Target, the Urb2/Npa2 C-terminal domain-containing nucleolar 27S pre-rRNA processing protein of Orbilia oligospora (possibly a single domain of it): MASTDQIFIPTCGIMASILSGQRFRIKNRHGLVTATLEALMNLLFIPRVTGRKKSDTEIHPPWLANAKSWTVTKEAAVSYCRLLTMLCDPSTSSVRMNRKSDNLSSATVAARKAVEPHVPGILKRYINLNLSHHLTSDVRAALTPGLYAMFDVMQESTLRSLNMSLDNPGRVVFKALYEDWNKFGKWAD

Starting minibinder, 67 residues: MITDIILNILLKVDDMEDEEEAKEIIKEVKELAEEYKSDPEKSLIFKFFKLLVKDKFEERGIDVDIN

Backbone model:
């Protein structure tokens, strides 16, 4: 049986390669990319002990179902965090598609604008999983830079809309994440 | 290589229009998983992407056997 790291980290590596070297092939397909990232995010969370129904709490692939305890490493979280930052803060090399383009800064801005409408879904998934599942402190800390990258790319109106779309428990989690980003994340770079 | 293979599968899923195309995609993923059977890491990566494909088909009302 392969460990979580043996599957998760290489899968993140494949997605990173797509985002860094093949981004032009997915520029009109951000829904596909975000769905993939949400599925990977599920693997970072641990089912709560009281979850009984498979359909209600099943977020893990069935072929890992015989794992008695799901072990998620900090290294896996770092690999996933890199995907979030690559998506939300793309490098100039990842957005370069045209040898005739001399305005690489403009291409980076366009890439961030194209991604922004899809980021609320990813962050909302993270918030909802925090309410229904467990995330270890090491994994949570390792994901923080990726959460900041998601907040950085969203305009204030987008952040307000996301907050309004959440139920009361979700808004409590969102507020905590927002306050943390506002206090420590806006100027981290 | 494997990145191109995975990307092409994801693009086919995104462009899929009917159940027959869905069956062809699942067959391709199963064949890739078997082809890489001696490399457990790559085999399991294809199995993971098979679940993503199933979820996408279900969103469109297509229920295929991914086993």
């Amino acid at each position: 049986m392969a460990s979580t790291d043996q599957i998760f980290i290489p899968t993140c590596g494949i997605m990173a390669s797509i985002l860094s070297g093949q981004r032009f092939r997915i520029k009109n397909r951000h829904g596909l990319v975000t769905a993939t990232l949400e599925a990977l995010m599920n693997l970072l969370f641990i089912p709560r002990v009281t979850g009984r129904k498979k359909s209600d709490t099943e977020i893990h692939p069935p072929w890992l179902a015989n794992a008695k305890s799901w072990t998620v490493t900090k290294e896996a979280a770092v690999s996933y965090c890199r995907l979030l930052t690559m998506l939300c803060d793309p490098s100039t090399s990842s957005v370069r598609m045209n040898r005739k383009s001399d305005n690489l800064s403009s291409a980076t801005v366009a890439a961030r604008k194209a991604v922004e409408p899809h980021v609320p879904g990813i962050l909302k998934r993270y918030i909802n999983l925090n309410l229904s599942h467990h995330l270890t402190s090491d994994v949570r800390a390792a994901l923080t830079p990726g959460l900041y990258a998601m907040f950085d790319v969203m305009q204030e109106s987008t952040l307000r809309s996301l907050n309004m779309s959440l139920d009361n428990p979700g808004r409590v989690v969102f507020k905590a994440l927002y306050e943390d980003w506002n206090k420590f994340g806006k100027w981290a770079d | 290589m494997i990145t191109d293979i995975i990307l092409n599968i994801l693009l086919k899923v995104d462009d899929m229009e009917d159940e027959e195309e869905a069956k062809e995609i699942i067959k391709e993923v199963k064949e890739l998983a078997e082809e890489y059977k001696s490399d457990p890491e790559k085999s399991l990566i294809f199995k993971f992407f098979k679940l993503l494909v199933k979820d996408k088909f279900e969103e469109r009302g297509i229920d295929v056997d991914i086993n």

The binder meets the site with helices 1 and 3. Helix 1 lies along target I14, I18 and L32 and makes polar contacts with target Q22, R25 and R29. Helix 3 covers a largely nonpolar surface that includes target I7, T11, A39, L40, L43 and W63.

All structures and binding effects here are computed, and none is measured. Each candidate makes substitutions in the parent sequence, the best binder so far, and is compared with it.

## Candidate 1: L7D + I45Q

Against the target, the L7D + I45Q variant is predicted to perform far worse than the parent sequence. In the parent, binder L7 rests against target I18, Q22 and R25, and binder I45 against target I14. The variant cannot be placed reliably, so its contacts are unknown. Burying a charge and an amide in place of hydrocarbon is probably costly. Neither substitution is kept.

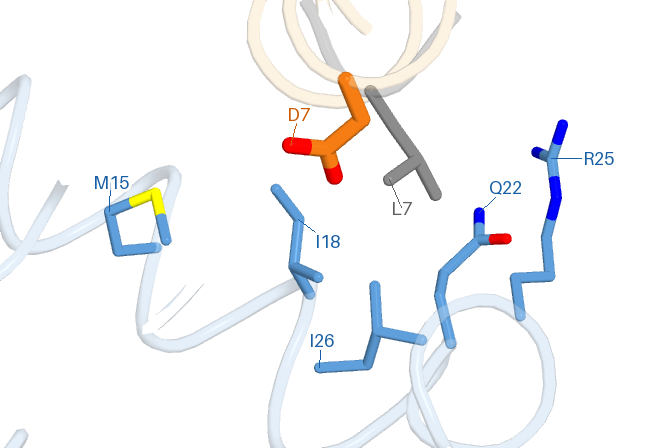
L7D overlaid on the parent's pose, with the old side chain gray, the new one orange, and target residues including I18, Q22 and R25 blue. Each close-up shows one of several predicted models, with close polar atoms joined by dashes; the discussion ignores those that don't recur across predictions.

## Candidate 2: I6K + L7A

The binder is altered by I6K + L7A, and its predicted grip loosens sharply. Again no dependable binding arrangement emerges. Lysine brings a charge to where binder I6 met target I14, and alanine is probably too short to replace binder L7 against target I18. Either could explain the loss, and the parent stands.

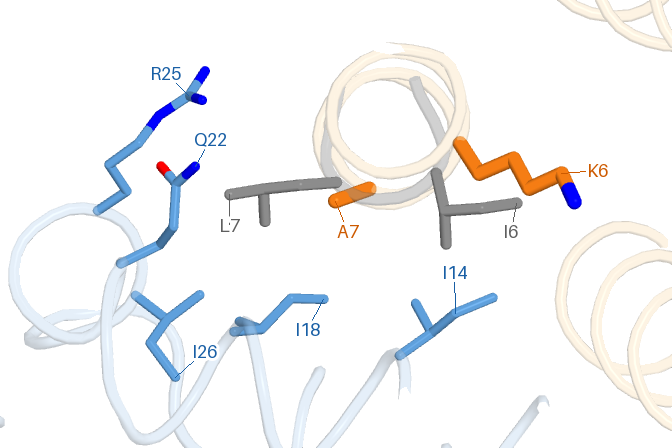
I6K + L7A overlaid on the parent's pose, near target I14, I18, Q22 and R25.

## Candidate 3: L51F

With L51F in place, predicted binding is stronger than for the parent sequence. On binder helix 3, leucine touched target P61, P62 and W63, whereas phenylalanine lies along the target loop at H60, P61 and P62. Nearby, binder F48 gains target I7 and binder L44 loses target W63. A flat aromatic face plausibly suits the histidine and proline rings. L51F is carried forward.

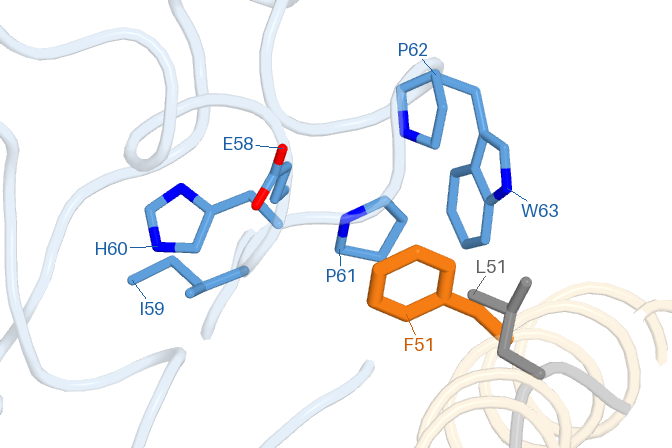
L51F beside the target stretch from E58 to W63.

## Candidate 4: I2M + L52F

I2M + L52F: a better binder, by prediction. Binder M2 keeps isoleucine's contact with target I14. Binder position 52, which touched target A39 in the parent, now also reaches target A35 and T36, while binder F48 loses target I7. Wider coverage of that target helix may account for the gain, though methionine could contribute. Both substitutions are kept.

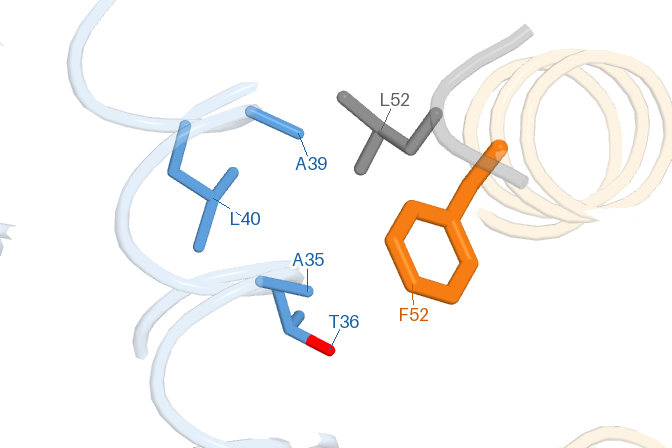
L52F with target A35, T36, A39 and L40.

## Candidate 5: D15N + I45R

D15N + I45R versus the parent sequence: the predicted advantage goes to the parent. At binder position 15, a salt bridge to target R29 becomes a hydrogen bond. Binder R45 still meets target P10 and I14, but brings a charge to nonpolar partners. Binder F49 gains target I14, while binder E41 and F51 lose target P10 and H60, respectively. Either substitution could be responsible, and both are dropped.

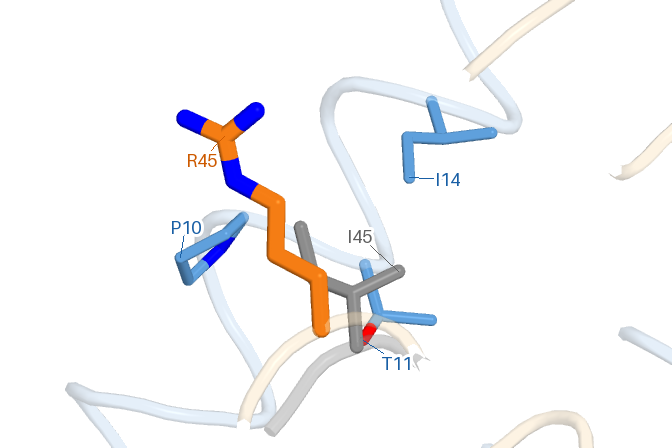
I45R with target P10, T11 and I14.

## Candidate 6: M16A + F48L

M16A + F48L on the binder: predicted binding is up by a large margin. Binder position 16, in a loop, has no persistent target contact before or after. Binder position 48 keeps target T11 and L43 and trades target A39 and L40 for I7 and W63.

The shift spreads. Binder D4 forms a salt bridge with target R25, and binder L11 and F49 pick up target L32 and T36, respectively. Binder I45 loses target P10, and binder F52 loses target A35. Leucine may let the helices seat better, although an indirect effect of M16A cannot be excluded. Both substitutions join the parent sequence.

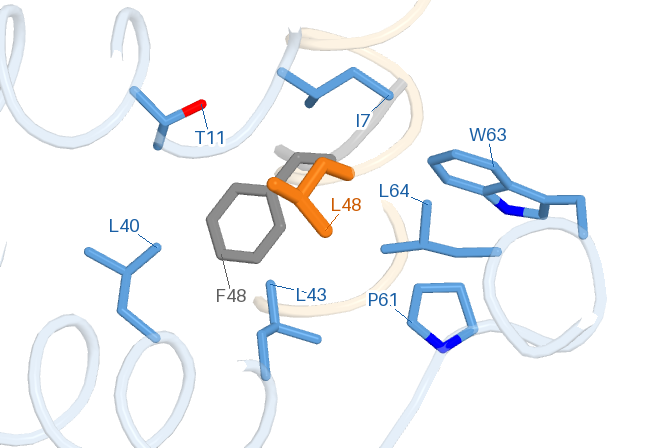
F48L among target I7, T11, L40, L43 and W63.

## Candidate 7: D14G

The D14G variant is predicted to perform on par with the parent sequence. Binder D14 formed a salt bridge with target R29 and leaned on target L32. Glycine only grazes them, and binder L11 also loses target R29. The contacts do not explain why this costs so little, though exposed salt bridges often contribute only modestly. The parent keeps D14.

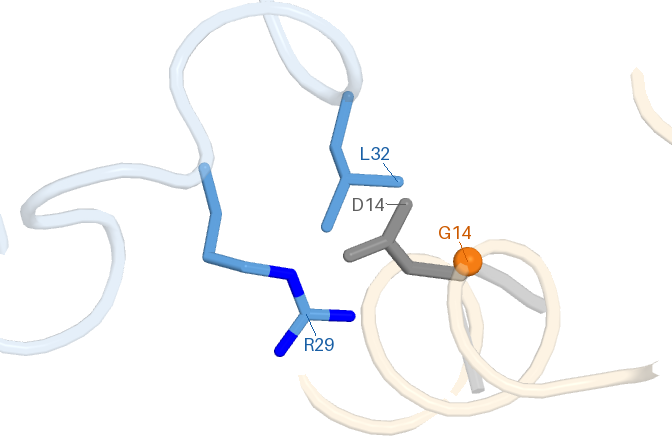
D14G beside target R29 and L32.

## Candidate 8: F52I + K56I

The binder takes on F52I + K56I, and its modelled grip tightens. Binder F52 had spanned target T36, A39, L40 and L43, and isoleucine keeps only A39 and L40. Binder I56 holds lysine's contact with target A35 and adds target T36.

Binder D55 now touches target A39 and forms a salt bridge with target R125, and binder D14 settles against target R29. Binder T3, D4 and L11 lose their respective contacts with target S17, R25 and L32. The isoleucines may fit this target helix better as a pair, but their effects are not separated. Both are carried forward.

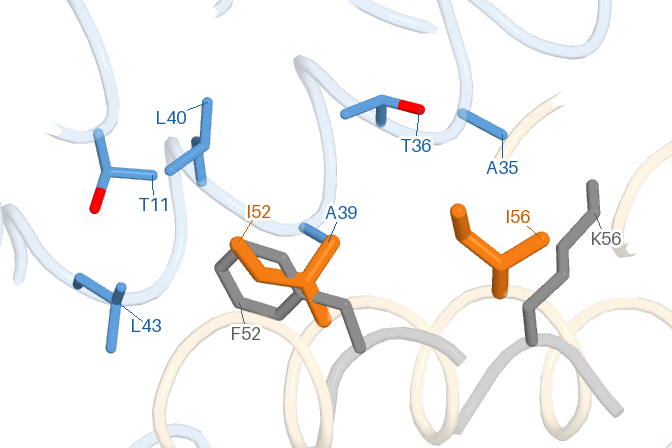
F52I + K56I facing target A35, T36, A39, L40 and L43.

## Candidate 9: K27E + I66V

With K27E + I66V in place, predicted binding is about the same as for the parent sequence. Binder position 27 is on helix 2 and position 66 is in a loop. Neither engages the target consistently before or after, which probably explains the indifference. The parent is unchanged.

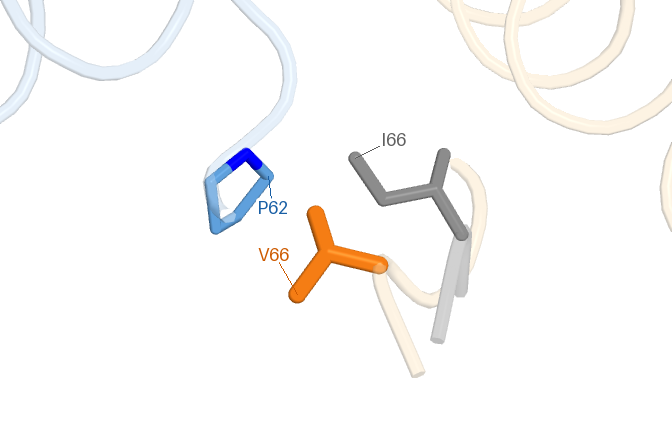
I66V with target P62.

## Candidate 10: K47L + I66V

K47L + I66V: essentially no change in computed binding. On binder helix 3, leucine lies against target W63 as lysine did, suggesting that lysine's hydrocarbon stem already supplies what this contact needs. Binder V66 again has no lasting target contact. Neither is adopted.

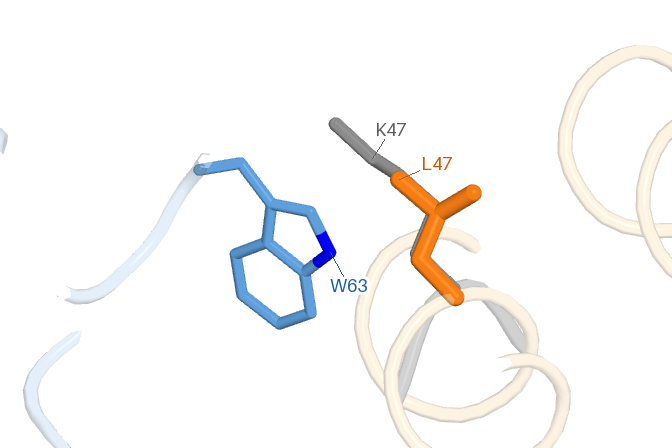
K47L beside target W63.

## Candidate 11: N8F + D14E

N8F + D14E versus the parent sequence: the parent has the advantage in predicted binding. Binder N8 hydrogen-bonded to target R25, whereas phenylalanine finds no steady partner. Binder E14 preserves aspartate's contacts with target R29 and L32, including the salt bridge. That makes N8F the likelier cause, though it is not tested alone. Both are dropped.

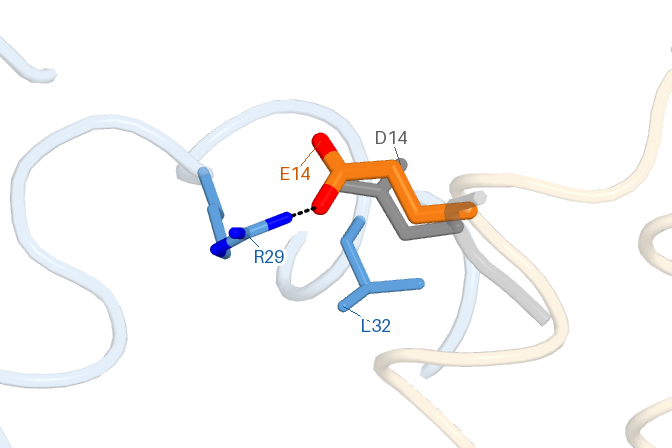
D14E with target R29 and L32.

## Candidate 12: F49L + D55Y

F49L + D55Y on the binder: predicted binding is flat. Binder position 49 has no stable target contact in either parent or variant. Binder Y55 keeps target A39 and gives up the salt bridge to target R125, instead touching and hydrogen-bonding to target E38. Binder E59 also loses its bridge to target R125. The gains may offset the losses, and the parent stays.

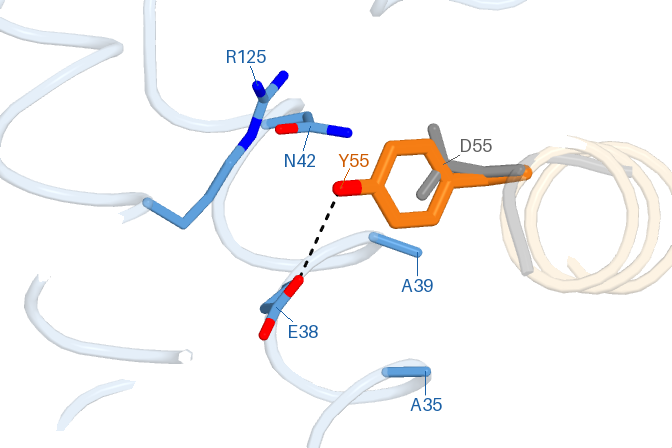
D55Y near target E38, A39 and R125.

## Candidate 13: D4Q + D55Y

Against the target, the D4Q + D55Y variant is expected to perform about as well as the parent sequence. Binder D4 only brushed target Q22. Glutamine hydrogen-bonds to target R25 while binder N8 loses that bond, so one donor or acceptor may simply replace another. Binder Y55 lies on target E38 and A39, and the salt bridges to target R125 disappear again. Neither substitution is kept.

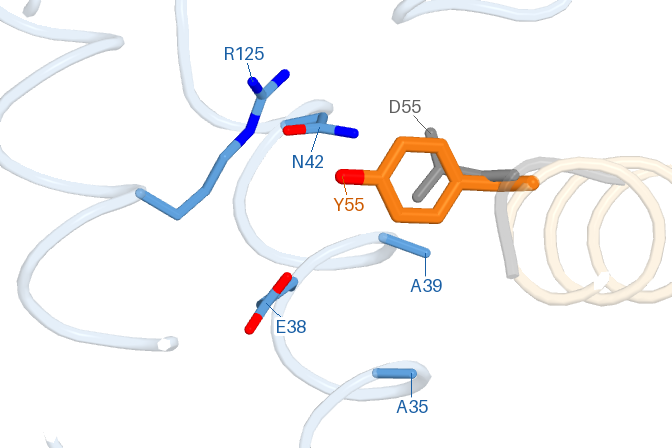
D55Y with target A35, E38, A39, N42 and R125.

## Candidate 14: L44G

The binder is altered by L44G, and its predicted grip stays much as it was. Leucine on binder helix 3 touched target I7 and W63, which glycine hardly reaches. Binder L48 covers the same target residues, perhaps making L44 dispensable. The parent is retained.

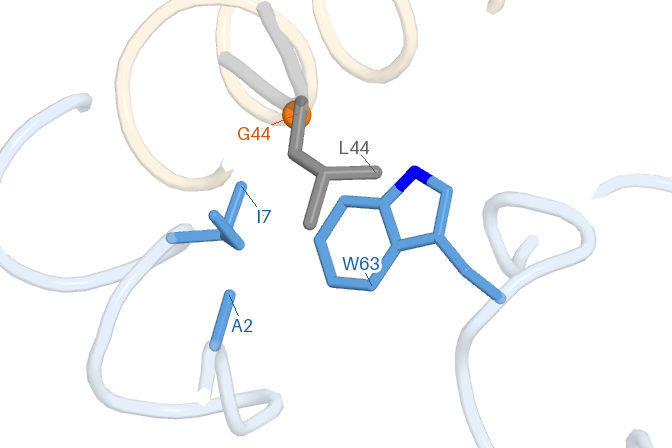
L44G with target A2, I7 and W63.

## Candidate 15: D4Q + E59K

With D4Q + E59K in place, computed binding roughly matches the parent sequence. Binder Q4 hydrogen-bonds to target Q22 and R25, where aspartate made only glancing contact with Q22. The charge reversal at binder position 59 moves its salt bridge from target R125 to target E38. These polar contacts compete with water, which may limit their net value. Neither substitution is adopted.

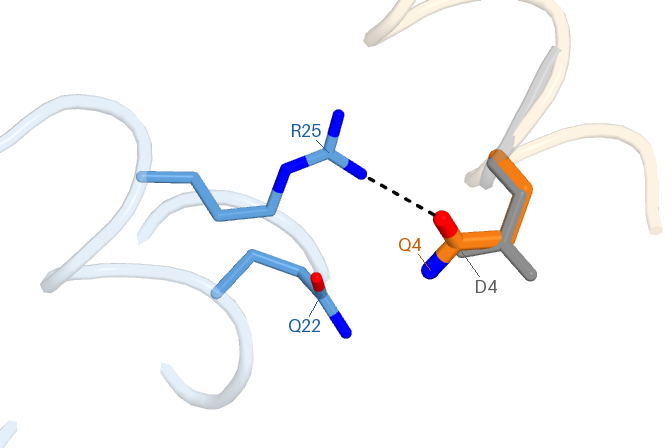
D4Q beside target Q22 and R25.

## Candidate 16: D14V + L48V

D14V + L48V: a far worse binder, by prediction. Binder V14 still touches target R29 and L32 but cannot form the salt bridge. Binder V48 keeps target W63 and loses target I7, T11 and L43, while binder I56 loses target T36. Since D14G was tolerated, the likelier cause is that valine underfills the space around binder position 48. Both are discarded.

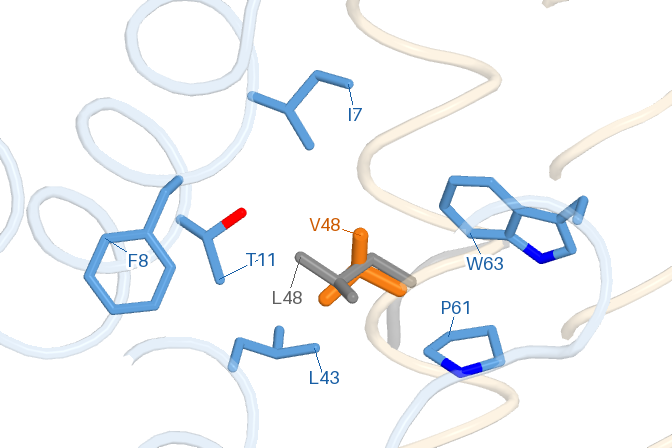
L48V among target I7, T11, L43 and W63.

## Candidate 17: D14F + F51G

D14F + F51G versus the parent sequence: a large predicted advantage to the parent. The variant has no trustworthy pose from which to read contacts. Glycine removes the binder ring that lay on target I59, H60 and P61, and may destabilize helix 3. A bulky binder F14 could also crowd target R29 and L32. Neither is kept.

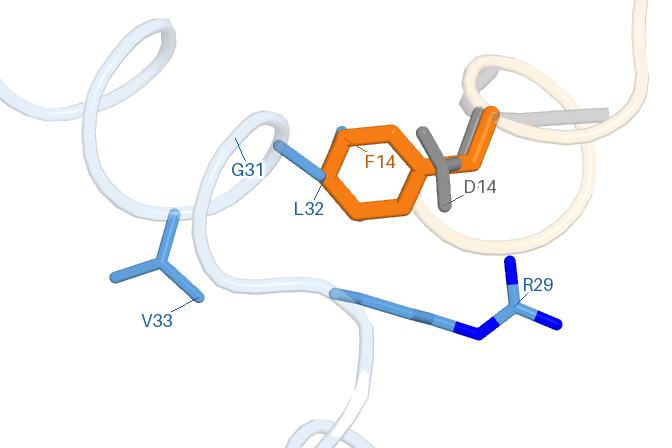
D14F overlaid on the parent's pose, near target R29, G31, L32 and V33.

## Final design

Candidate 8 is the best overall, with a confidently modelled interface and far better predicted binding than the start. It differs from the start by I2M + M16A + F48L + L51F + L52I + K56I.

Final sequence: MMTDIILNILLKVDDAEDEEEAKEIIKEVKELAEEYKSDPEKSLIFKLFKFIVKDIFEERGIDVDIN

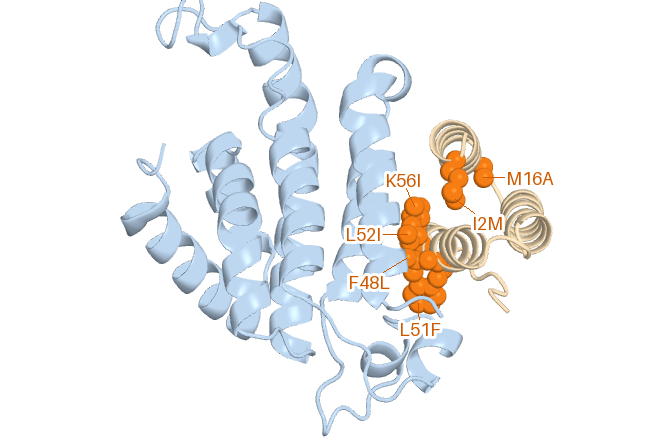
The final complex, with the target pale blue, the binder pale orange, and side chains that differ from the start as orange spheres.

## What this target wants

The predictions favor a closely fitted nonpolar face on binder helix 3. An aromatic ring at binder position 51, against the target loop around H60 and P61, is the only gain traced to a single substitution. Paired substitutions point to leucine at binder position 48, rather than phenylalanine or valine, to reach target I7, T11, L43 and W63. They also favor binder I52 and I56 together along target A35 to L40.

On helix 1, the predictions favor keeping binder I6 and L7 hydrophobic against target I14 and I18. Less certainly, they favor a hydrogen-bonding partner for target R25, such as binder N8, and an acidic binder residue 15 for target R29. Binder positions 4, 27, 44, 47, 49, 55, 59 and 66 tolerate the substitutions tried, and position 14 tolerates glycine.

The changes to avoid, all inferred from paired substitutions, are charged or polar side chains at binder positions 6, 7 and 45, and side chains smaller than the final ones at binder positions 7, 48 and 51.